# Minibinder variants against 7,8-dihydroneopterin aldolase

The starting design is a 63-residue helical minibinder that rests its first and third helices against bacterial 7,8-dihydroneopterin aldolase.

Target: MSGKKSCDRIIINGMEFYGYHGVLPAERELGQPFIIDLEISCDLKEAGESDDLAKAVDYNRVFEAVKKIVTGEPFSLIEALAERIAEAVLAEYPVAEVLVRVKKPHAPLKGTFSYVAVEISRGGEGCG

Starting design: SRAEYQRQIRLLIRFFDEIWEFNGDTPSPELRQGFIDALNEAEKQNKSLDELRGIYKYYLKLQ

Predicted structure:
Amino acid sequence: MSGKKSCDRIIINGMEFYGYHGVLPAERELGQPFIIDLEISCDLKEAGESDDLAKAVDYNRVFEAVKKIVTGEPFSLIEALAERIAEAVLAEYPVAEVLVRVKKPHAPLKGTFSYVAVEISRGGEGCG
Amino acid sequence: SRAEYQRQIRLLIRFFDEIWEFNGDTPSPELRQGFIDALNEAEKQNKSLDELRGIYKYYLKLQ
Repeated sequence: MSGKKSCDRIIINGMEFYGYHGVLPAERELGQPFIIDLEISCDLKEAGESDDLAKAVDYNRVFEAVKKIVTGEPFSLIEALAERIAEAVLAEYPVAEVLVRVKKPHAPLKGTFSYVAVEISRGGEGCG
Repeated sequence: SRAEYQRQIRLLIRFFDEIWEFNGDTPSPELRQGFIDALNEAEKQNKSLDELRGIYKYYLKLQ
């Protein structure tokens, strides 16, 4: 923590997909929306200075990778879903770190709430 | 389709029951019947599946 520097981030928030993740039988059959937030830590200076598309992270590919995972085979836990998303981003893109937040607005709780979420960070050291 | 719509209604009722059981509780018969009645009324009015989920969320908050 004490060695962490300010670093650039790419932010893709509010990606909503319909999925079947959950532990309850009717939950897995009925499905529900899941909202994914991503923050990708990488150095944006070279892409910004050069205005060169080849030096930028492809937002379309990231979005489609997340979509494929969330709409694919169901997981029991949103922790596992978050792990699979982080793994896919880190394996496909040479970035330093990824933060993944999976929001579940229709979590199986009685009462009043907006959503339940898990948030994980994976990868190496931060940028720089 | 209408068959898939009806299936979704049955699943919402099952999910309601599962949530109460998962939380170690049981809905009052009045609460459960009110939920079922609201879903049936929404069906008669051709409400969307999103609106059915709104009814579901509302009834989960009543206790």

Binder helix 1 runs along target residues L24 to L30, pairing its R7 and R14 with the target's E29. The end of that helix, the loop after it and helix 3 meet a target loop spanning H106 to T112.

Structures and outcomes are computed, not measured: each change in binding reflects how a structure prediction model rates that variant's interface. Every mutant is built on, and compared with, the current lead, meaning the best design so far.

## 1. R53F

R53, in binder helix 3, hydrogen-bonds to target Y18, H106 and the G31 backbone, and leans on L30 and H106. With phenylalanine the modelled interaction gets stronger, and the swap is kept. The ring lies against target L30, Q32 and H106, suggesting that packing here can outweigh hydrogen bonds.

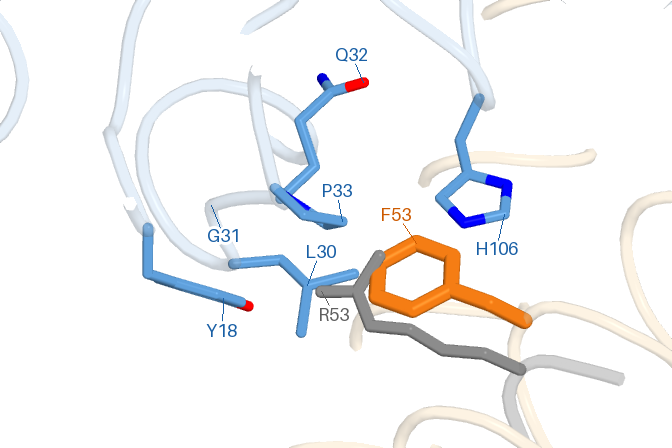
R53F, with the old side chain gray, the new one orange, and target residues including L30, Q32 and H106 blue. Here and below, any dashes link polar atoms that lie close in one sampled model; the text goes by what most predictions agree on, which may be fewer bonds.

## 2. I19T

I19, in binder helix 1, touches target P108. Threonine is predicted to be very helpful and joins the current lead. It keeps that contact, while binder N23 gains a hydrogen bond to the P108 backbone and binder F53 reaches target P33. The smaller side chain may let the helix settle closer.

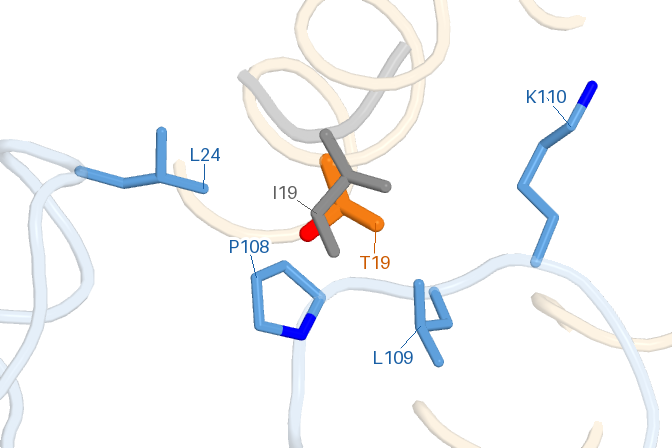
I19T beside target P108, L109 and K110.

## 3. E18V

E18, in binder helix 1, rests on target P25 and A26 and hydrogen-bonds to the A26 backbone. The modelled interaction gets much weaker with valine. No reliable pose emerges, though valine's side chain cannot make that bond, which may be the cause.

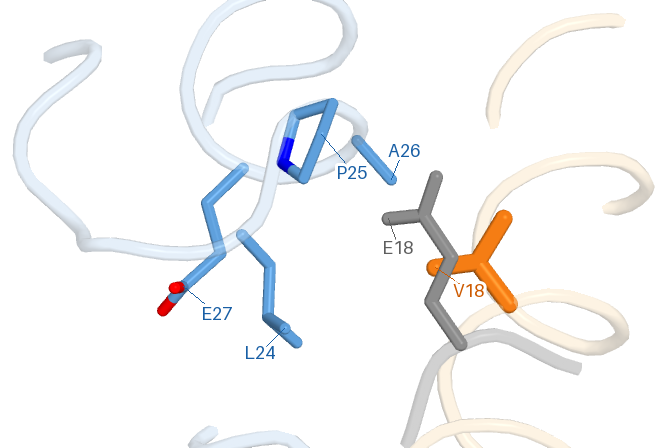
E18V near target L24, P25 and A26.

## 4. L11F

L11, in binder helix 1, sits against target E29 and L30. This swap is predicted to be very harmful. The binder can no longer be placed with confidence, so crowding by the larger ring is only a guess.

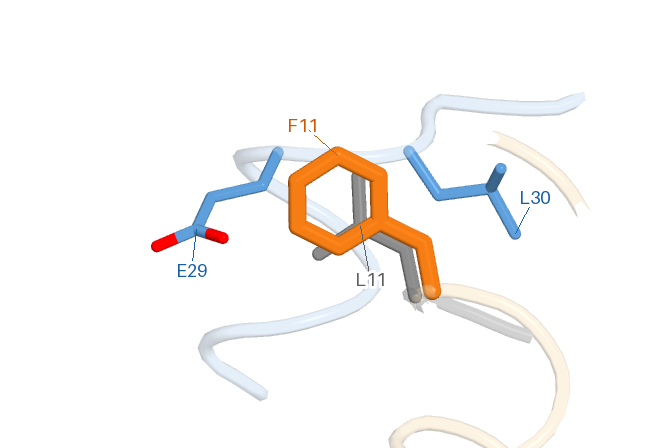
L11F next to target E29 and L30.

## 5. K61S

K61, late in binder helix 3, contacts target G111. Serine strengthens the modelled interaction and is carried forward. It touches target T112 instead; a short side chain perhaps fits more easily beside this loop.

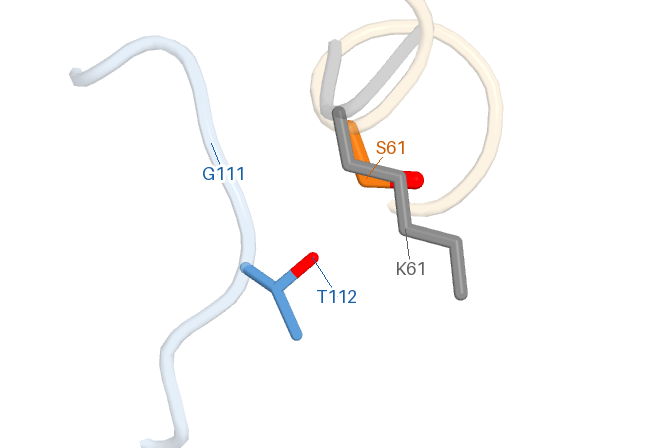
K61S with target G111 and T112.

## 6. E18D

This mutant shortens binder E18, which lies on target P25 and A26, by one carbon. Predicted binding falls sharply. Aspartate keeps the A26 backbone bond but packs against target L24 instead. Binder R7 loses its salt bridge, and binder F15 leaves target L24 and P108, so the shorter reach may pull helix 1 out of position.

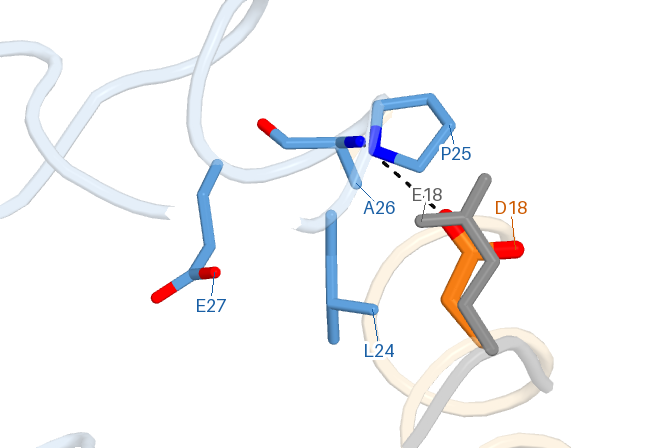
E18D alongside target L24, P25 and A26.

## 7. F53I

Binder F53 spans target L30, Q32, P33 and H106. Isoleucine makes the modelled interaction much weaker. It reaches only H106, and binder K57 loses backbone bonds to target P105 and F113. A branched chain probably cannot cover the same surface as the ring.

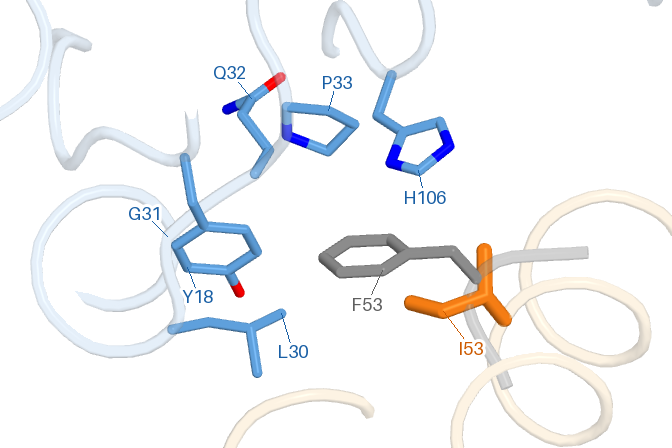
F53I among target L30, Q32, P33 and H106.

## 8. E18G and L49Q

Binder E18 bonds to the target's A26 backbone, while L49, in helix 3, touches the target's Y18. Together the swaps are predicted to be very harmful. Q49 adds a hydrogen bond to Y18, but G18 only grazes target L24. Losing glutamate is a plausible cause given the earlier mutants, although neither swap is tested alone.

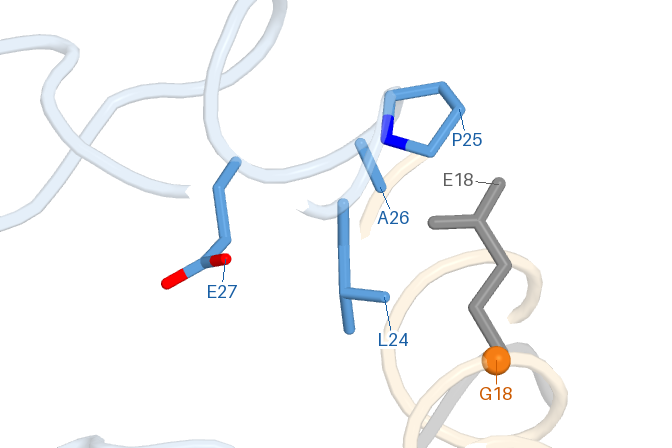
E18G near target L24, P25 and A26.

## 9. L49W

Binder L49 rests against target Y18. With tryptophan, the modelled interaction weakens greatly. W49 hydrogen-bonds to Y18 and reaches target L30, which loses binder Q8 and gains binder F15. The bulky ring may disturb the packing around L30.

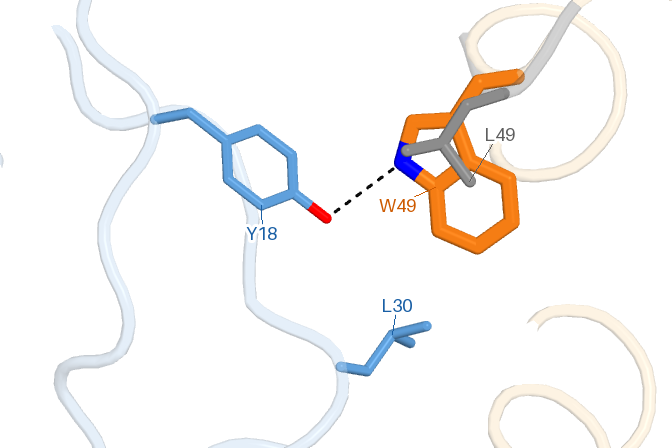
L49W beside target Y18 and L30.

## 10. F53Y

Here binder F53, lying on target L30, Q32, P33 and H106, gains a hydroxyl. The swap is predicted to be harmful. Tyrosine bonds to the target's G31 backbone but loses P33, so accommodating the hydroxyl may shift the ring.

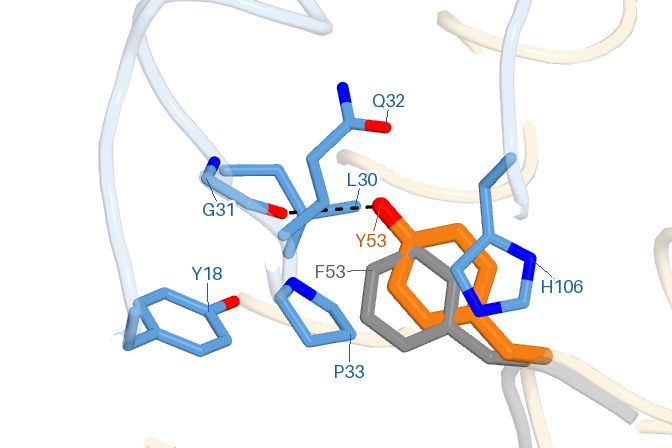
F53Y with target L30, G31, P33 and H106.

## 11. Q8N

Q8, in binder helix 1, touches target L30. Asparagine is predicted to be harmless, but brings no gain and is not kept. It still reaches L30, which may explain the tolerance.

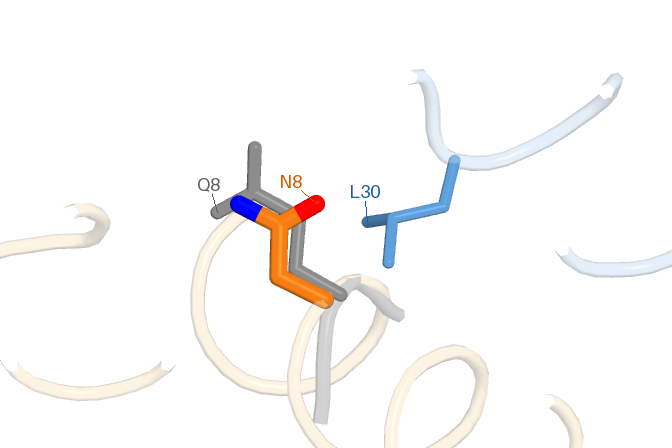
Q8N next to target L30.

## 12. F53N

A small amide replaces the binder ring that covers target L30, Q32, P33 and H106. The modelled interaction becomes far weaker. N53 makes no lasting contact, and binder L49 loses target Y18, suggesting that the ring also steadies its neighbours.

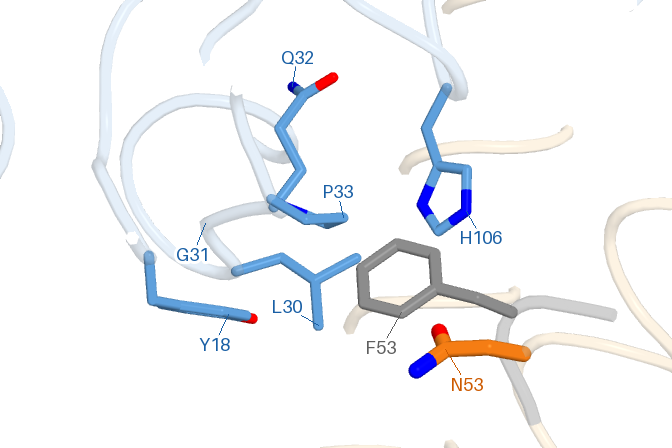
F53N among target Y18, L30, Q32 and H106.

## 13. W20F and Y56R

W20, in binder helix 1, leans on target K110; Y56, in helix 3, just brushes target H106 and P108. The pair is predicted to be helpful, and both enter the current lead. F20 stays on K110, while R56 hydrogen-bonds to the H106 backbone. That bond may contribute, but the two effects cannot be separated.

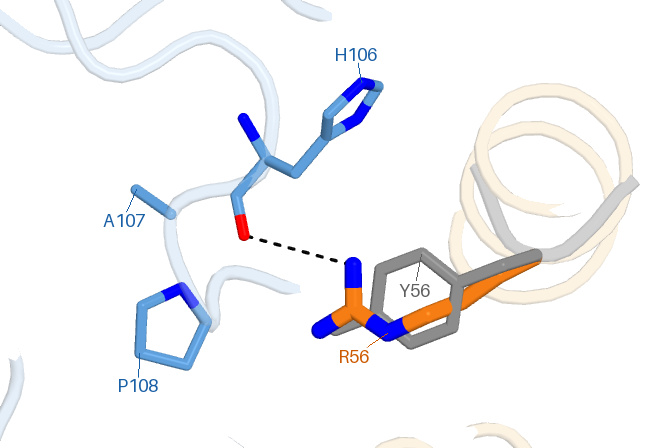
Y56R by target H106, A107 and P108.

## 14. L60H

L60, in binder helix 3, shares a backbone-to-backbone hydrogen bond with target G111. Histidine weakens the modelled interaction. The bond survives, while distant binder R7 loses its salt bridge to target E29. The local contacts do not explain the result.

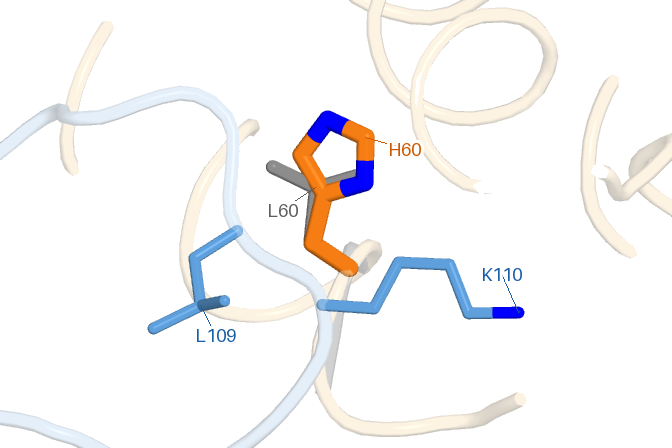
L60H near target L109 and K110.

## 15. F20D and K57V

Binder F20 touches target K110, and binder K57 bonds to the backbones of target P105, F113 and S114. Predicted binding is much weaker for this mutant, and its pose is uncertain. Valine cannot supply lysine's hydrogen bonds and aspartate lacks an aromatic face, so either or both could be responsible.

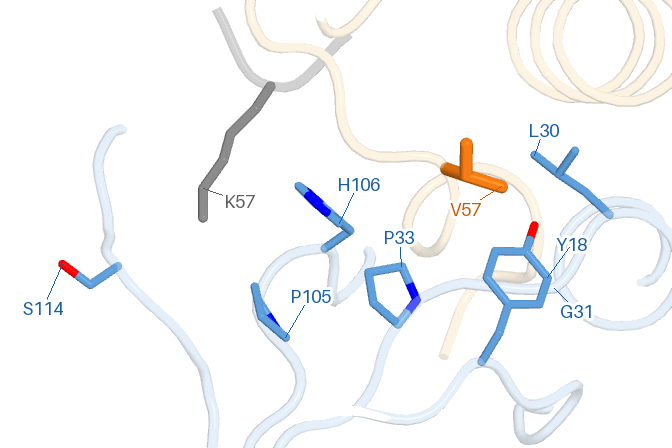
K57V laid onto the earlier design's pose, with target P105, H106 and S114.

## 16. Q8N and T26E

Binder Q8 contacts target L30, whereas T26, in a binder loop, has no stable partner on the target. The modelled interaction is essentially unchanged, so the current lead stands. N8 retains L30 and E26 stays unengaged, consistent with little effect.

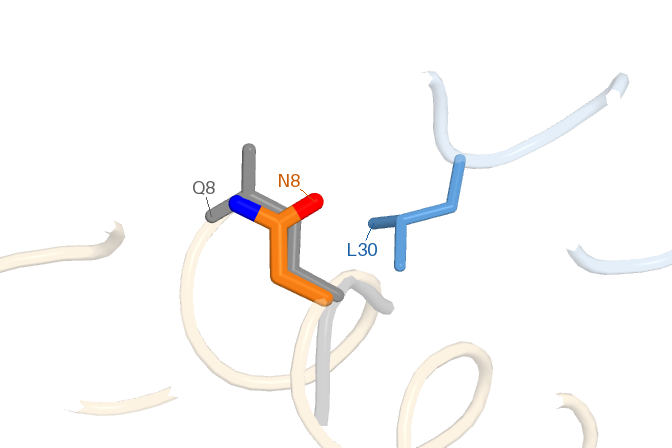
Q8N beside target L30.

## 17. F53S

Serine removes the binder ring from target L30, Q32, P33 and H106. This is predicted to be harmful. S53 only skims H106, so lost packing is the likely cost. The contacts do not show why it costs less than isoleucine or asparagine, though those are built on an earlier lead.

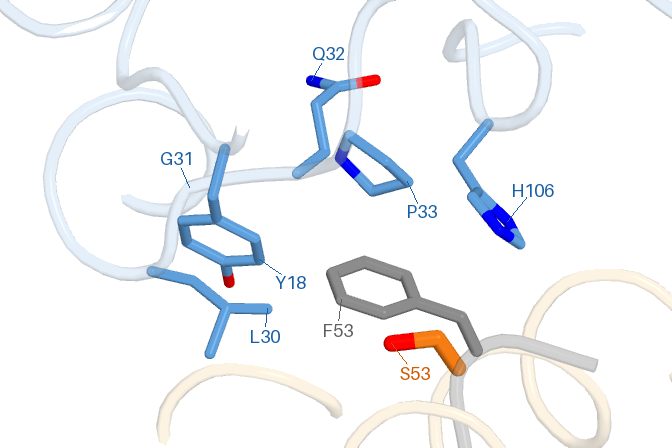
F53S with target L30, Q32, P33 and H106.

## 18. L12E

L12, in binder helix 1, lies against target L30. The modelled interaction gets weaker with glutamate. E12 still touches L30, but a charged group is probably a poor partner for that nonpolar side chain.

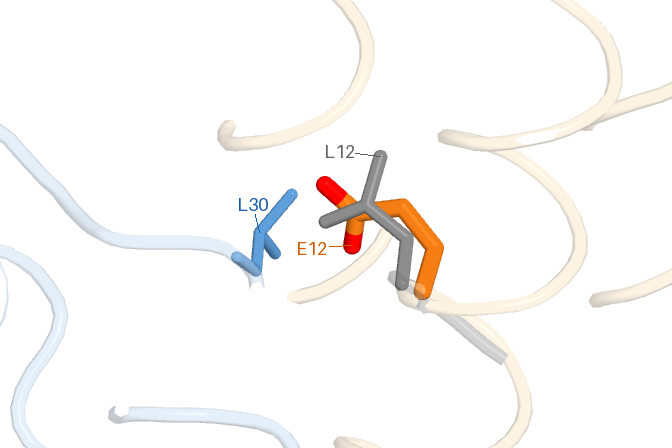
L12E next to target L30.

## What the target wants

The best design is mutant 13, which carries I19T, W20F, R53F, Y56R and K61S. Its interface is confidently predicted, and its modelled interaction is much stronger than the starting design's.

Final design: SRAEYQRQIRLLIRFFDETFEFNGDTPSPELRQGFIDALNEAEKQNKSLDELFGIRKYYLSLQ

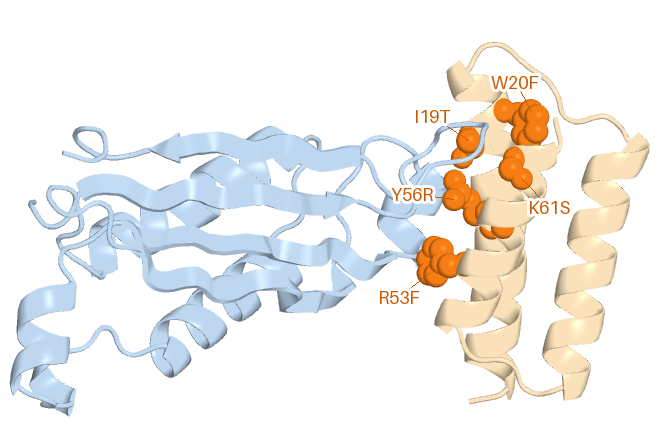
The final complex, with the target pale blue, the binder pale orange and side chains that differ from the start as orange spheres.

The predictions favor two binder anchors: phenylalanine at 53, covering target L30, Q32, P33 and H106, and glutamate at 18, bonding to the target's A26 backbone. Even their close relatives, tyrosine and aspartate, fall short. Around target L30 and Y18, they favor leucine at binder positions 11, 12 and 49. Binder R7 and R14 pair with target E29, though neither is varied.

Along the target loop from P105 to S114, the predictions favor small polar residues at binder positions 19 and 61, and F20 together with R56. Binder N23, R56, K57 and L60 all hydrogen-bond to that loop's backbone. Binder positions 8 and 26 tolerate the swaps tried.

On the binder, the predictions argue against bulky rings at 11 or 49, an acid at 12, histidine at 60, F20D with K57V, shortening E18 and removing the ring at 53.